# Designing a minibinder against the YoeB endoribonuclease

The binder covers a surface of YoeB, an endoribonuclease from Lactobacillaceae, that consists of an exposed strand near the N-terminus and the helices that follow it. No binding was measured for this account: every structure and every effect is a prediction.

Target sequence: MNKEFTINGWKDYIWYEENSKKDLKRVNKLIKSISRTPYEGLGKPEPLHGDFSGYWSRRVNEKDRIVYKAINNKIIILACRTHYE

Starting binder, 94 residues: DEEKVSINVGDVSLVITFTKDLEIIVRLTTPDDTITIHQKAKSPESQEKIRSRVIKRYDELEEALRKIREKYGDDDDDAEEELLPSLQRILRED

The binder's fourth strand pairs backbone to backbone with target K3 and F5. Its second helix lies across target W10, Y13, I14, E17 and E18 and reaches N28. All mutations are in the binder, and each variant is compared with the parent sequence, the best design up to that point.

## The paired strand and the helix beside it

T34E leaves predicted binding about the same, and the parent sequence stays. Either residue hydrogen-bonds to target N2 and K3 through backbone contacts, which probably makes the side chain a minor concern.

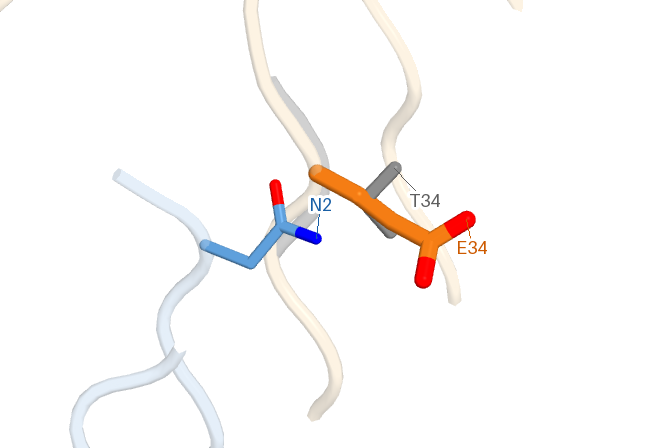
T34E beside target N2, with the old side chain gray, the new one orange and target residues blue. Here and below, any dashes link polar atoms that lie close in one sampled model; the text follows the consensus of the predictions, so the two can differ.

T34I+I37R+Q39F+E81R is predicted to diminish binding greatly and is dropped. The model cannot place this variant reliably, so its contacts are unknown. Binder I37 normally rests against target F5 and W10, where a charged arginine seems ill suited, but any of the mutations could contribute.

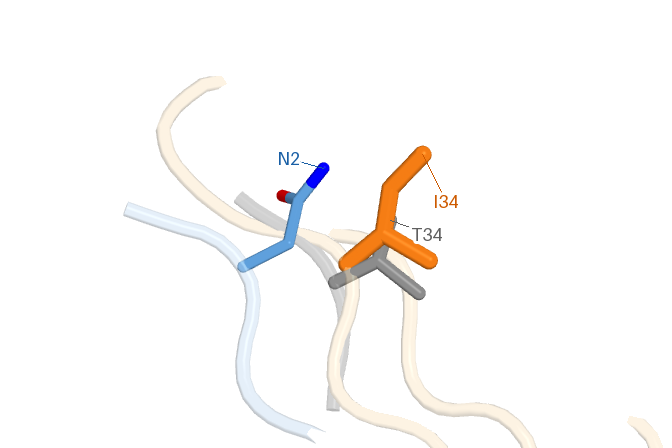
T34I near target N2, with the variant laid onto the earlier design's pose.

D75Y+D77E+E81R+L84K is far less likely to bind, by the model, and is discarded. Again no dependable complex emerges. Lysine replaces a leucine that lay against target W10 and Y13, and the arginine at 81 may face repulsion from target K32. Both explanations are inferences.

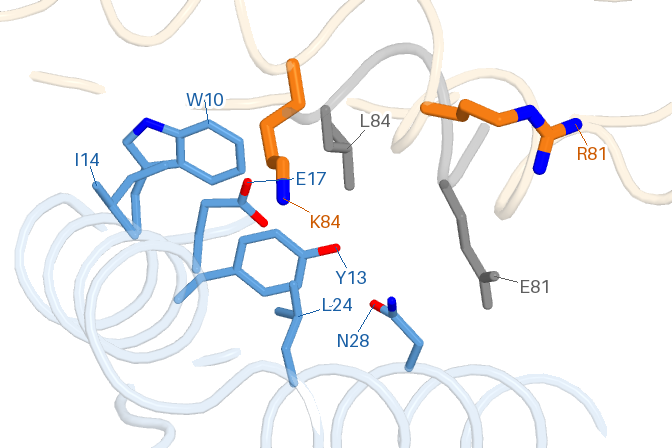
L84K and E81R with target W10, Y13, I14, E17, L24 and N28.

With H38V+D75I+D77S+L84S, predicted binding falls steeply, so the parent sequence stands. On the strand, valine keeps the backbone bond to target F5 but loses histidine's hydrogen bond to E4 and its contact with T6 and I7. Serine 84 still meets target W10 and Y13, though it offers less nonpolar surface than leucine. New backbone hydrogen bonds between the mutated loop and target K32 apparently cannot compensate.

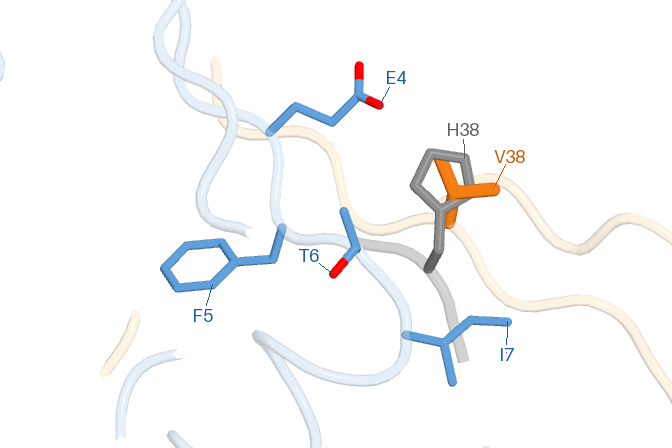
H38V beside target E4, F5, T6 and I7.

I35E is predicted to diminish binding sharply and is rejected. The isoleucine sat against target F5, and the glutamate touches both F5 and K3. Contact survives, but a carboxylate against an aromatic ring probably gives up water with little in return.

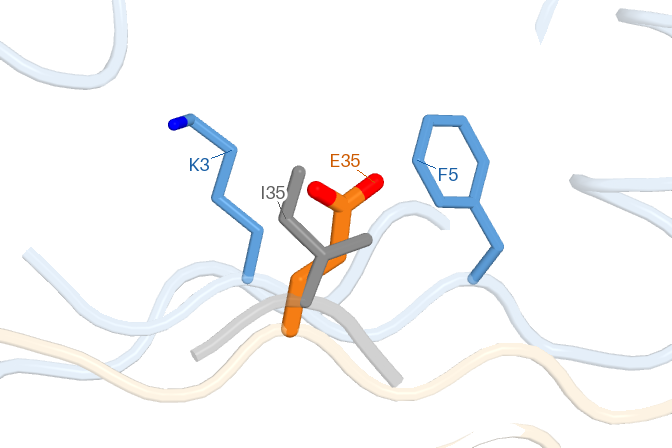
I35E next to target K3 and F5.

The model makes T34Q+H38Q+D77Q much less likely to bind, and it is set aside. Glutamine 38 still hydrogen-bonds to target E4, but lacks the ring's close fit against E4, T6 and I7. Binder Q39 and K40 also loosen from target W10 and I7. The other mutated positions change little, which suggests that a hydrogen bond alone does not replace the histidine.

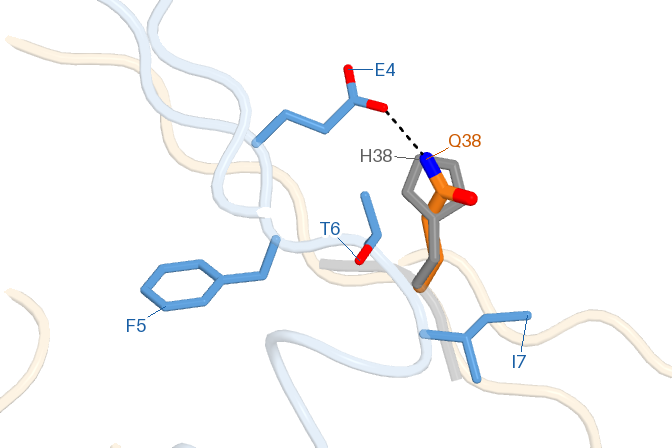
H38Q with target E4, F5, T6 and I7.

## The ends of the strand and the aromatic patch

D33G is predicted to boost binding and becomes the parent sequence. The aspartate's salt bridge to target K3 disappears, and glycine only grazes N2. However, binder D32 now pairs its backbone with target M1, perhaps because glycine lets the chain bend and extend the sheet. Farther away, binder E81 gains a hydrogen bond to target N28, and L87 meets W10.

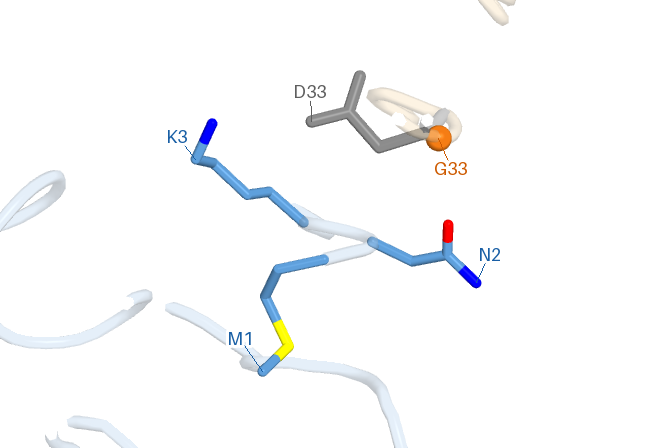
D33G near target M1, N2 and K3.

H38E greatly diminishes predicted binding and is not kept. The backbone bond to target F5 remains, but a side chain that hydrogen-bonded to target E4 now puts a negative charge beside it. Repulsion is the likely cause. Binder E80 also loses its salt bridge to target K3.

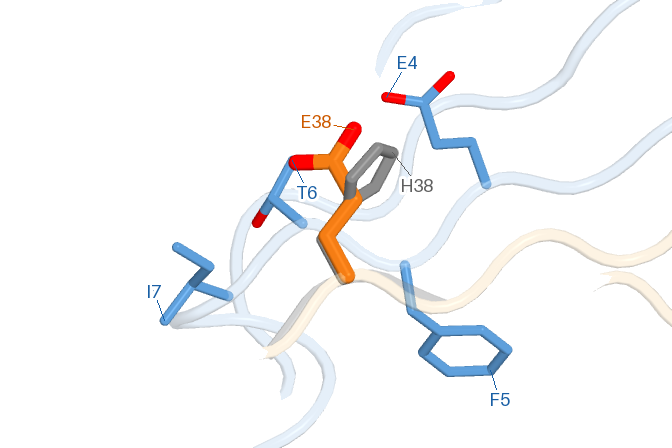
H38E alongside target E4, F5, T6 and I7.

I37F+H38K+Q39V is about as likely to bind as the parent sequence, by the model, and does not replace it. Phenylalanine covers target F5 and W10 as isoleucine did, while valine 39 only brushes W10. Lysine 38 gives up the bonds to target E4 and F5 and leans on I7. Gains on the helix, including a salt bridge from binder E81 to target K32, may offset those losses.

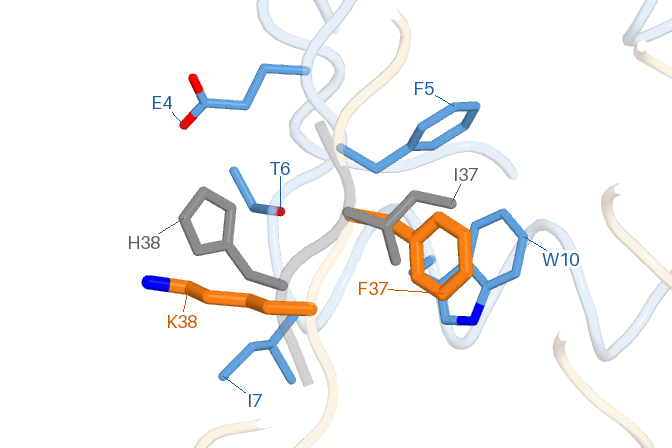
H38K and I37F with target E4, F5, T6, I7 and W10.

For T36L+I37F+L84A+L87A, the predicted loss of binding is large, and the variant is dropped. Its placement is too uncertain to read contacts from. Since I37F was tolerated in the previous combination, suspicion falls on the alanines, which shorten side chains that covered target W10 and Y13, or on the change at 36 beside target E4.

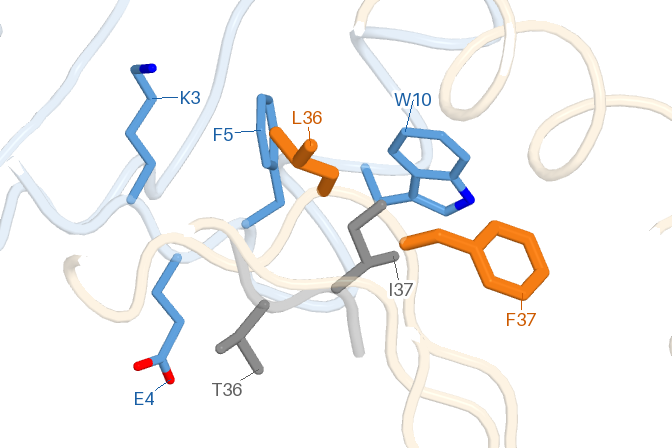
T36L and I37F near target K3, E4, F5 and W10, with the variant laid onto the earlier design's pose.

T34Q+I35E+Q88H is less likely to bind, by the model, so the parent sequence holds. Glutamate 35 forms a salt bridge with target K3 but leaves F5, and glutamine 34 keeps the backbone pairing. Histidine 88 retains contact with target I14 and E18 and adds a hydrogen bond to E17. Given the result for I35E alone, lost nonpolar contact with F5 plausibly outweighs these polar gains.

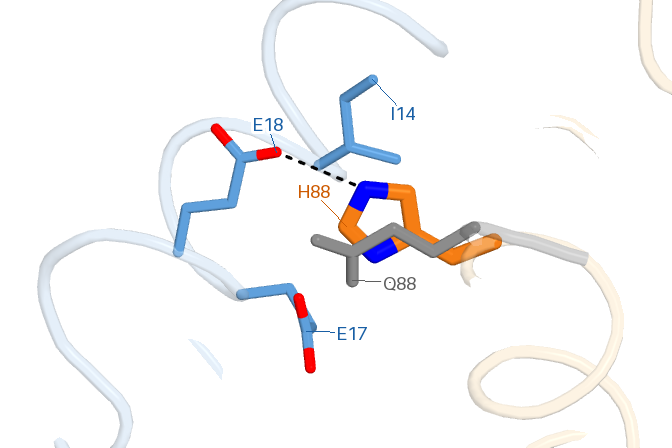
Q88H facing target I14, E17 and E18.

D32W+T36Y+L87Q is predicted to diminish binding severely and is rejected. Tryptophan 32 loses the backbone pairing with target M1, and glutamine 87 leaves W10. Tyrosine 36 preserves threonine's contacts, yet the binder shifts and its I37 comes away from target F5. The damage cannot be assigned to one mutation.

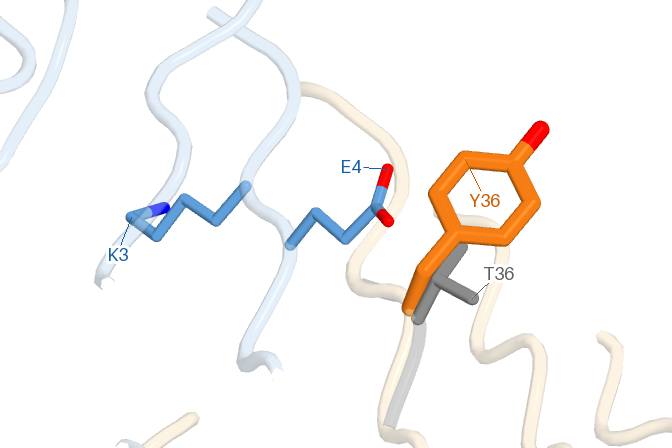
T36Y beside target K3 and E4.

S6T+H38Y+Q39S+L87I is more likely to bind, by the model, and is the new parent sequence. Tyrosine 38 gives up the hydrogen bond to target E4 but lies against E4 and T6 and keeps the backbone bond to F5. Binder position 6 makes no lasting contact, 39 remains marginal, and isoleucine 87 loses steady contact with target W10. A broad ring over the target strand may be what helps, although it is never tested alone.

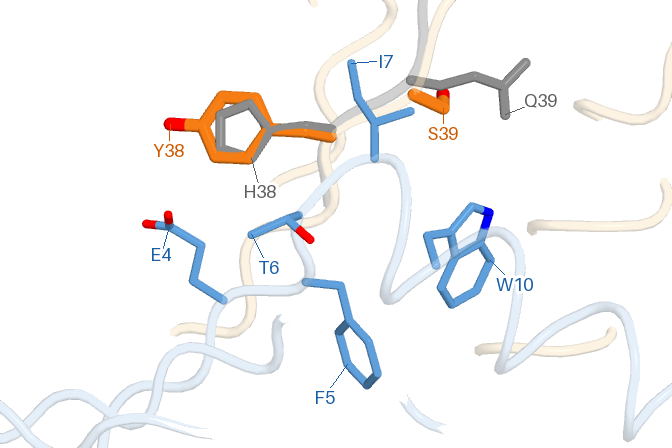
H38Y and Q39S with target E4, F5, T6, I7 and W10.

I37L+D78L+R89H brings a large drop in predicted binding and is discarded. Leucine 37 reaches target W10 but no longer F5, and leucine 78 forfeits the aspartate's salt bridge to target K32. Neither residue at 89 holds a steady contact, so the losses at 37 and 78 are the likelier causes.

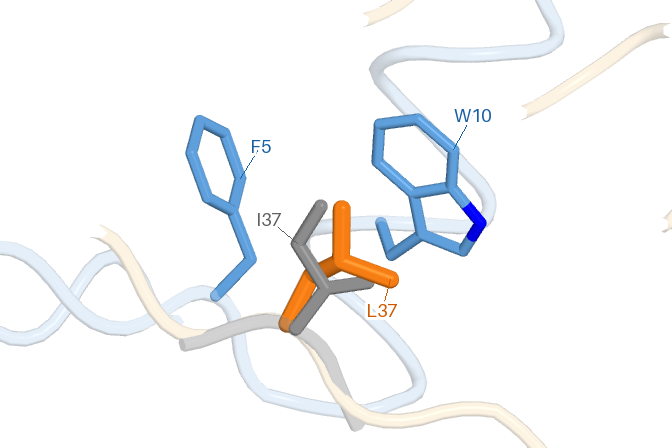
I37L next to target F5 and W10.

## The helix face and the start of the strand

E81D makes no appreciable difference to predicted binding and is not adopted here. Aspartate keeps both the contact with target N28 and the salt bridge to K32, so either acid appears to reach.

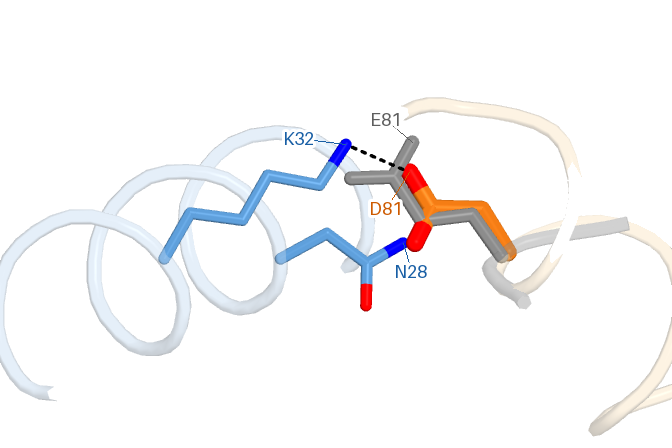
E81D with target N28 and K32.

E81D+P85S+Q88A is predicted to boost binding greatly and becomes the parent sequence. Aspartate 81 keeps the same partners, and serine 85 hydrogen-bonds to target E17, which proline only rested against. Alanine 88 loses glutamine's hydrogen bond to target W10 but nestles among W10, I14 and E17. Binder L84, I87 and R89 gain contact with target F5, W10 and E17, respectively. As E81D alone was neutral, a smaller residue at 88, the removal of a helix-straining proline, or both probably let the helix settle closer.

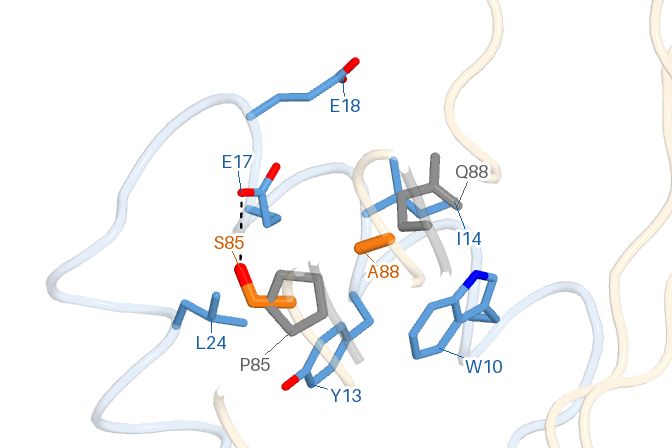
Q88A and P85S among target W10, Y13, I14, E17, E18 and L24.

S85G leaves the modelled likelihood of binding essentially level, and serine stays. Glycine cannot make the side-chain hydrogen bond to target E17 and scarcely reaches that residue. The bond therefore seems to explain little of the preceding gain.

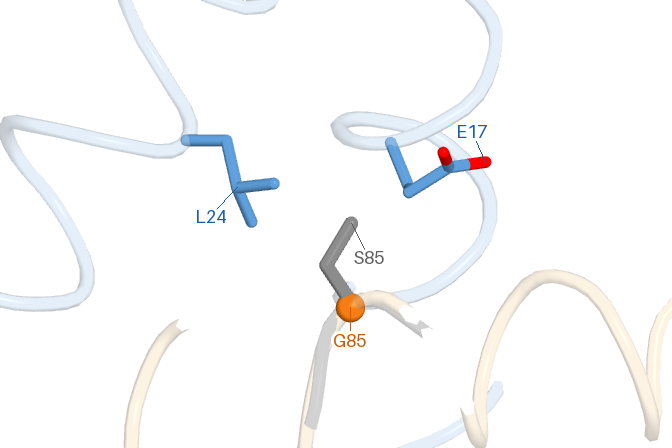
S85G near target E17 and L24.

T34W is also predicted to bind much as the parent sequence does, and is not carried forward. Tryptophan adds contact with target N2 and retains the backbone bonds to N2 and K3. As with T34E, the backbone seems to do the work.

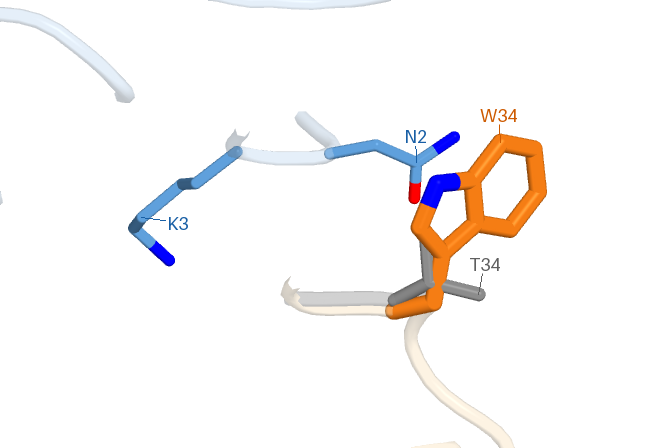
T34W beside target N2 and K3.

## The whole interface

The best design carries S6T+D33G+H38Y+Q39S+E81D+P85S+L87I+Q88A. The model places it confidently and finds it far more likely to bind than the starting binder.

Final binder: DEEKVTINVGDVSLVITFTKDLEIIVRLTTPDGTITIYSKAKSPESQEKIRSRVIKRYDELEEALRKIREKYGDDDDDAEDELLSSIARILRED

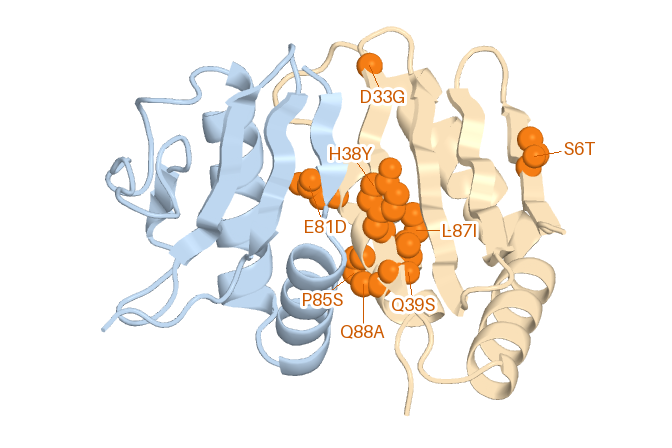
The final complex, with the target pale blue, the binder pale orange and side chains that differ from the start as orange spheres.

The predictions favor a binder strand paired with target N2 through F5, preceded by glycine at 33. Binder position 34 accepts very different side chains. Position 35 wants a nonpolar residue against target F5, and 37 one that spans F5 and W10, as isoleucine and phenylalanine do. Tyrosine at 38 belongs to the best combination, while an acid there, next to target E4, should be avoided.

On the helix, the predictions favor substantial nonpolar side chains at binder 84, 87 and 91, covering target F5, W10 and Y13. The best design has small residues at 85 and 88, acids at 78 and 81 facing target K32, and arginines at 89 and 92 facing target E17 and E18. Above all, the model disfavors charged, polar or shortened replacements for the nonpolar residues over F5, W10 and Y13, though outside position 35 that evidence comes from combined mutations.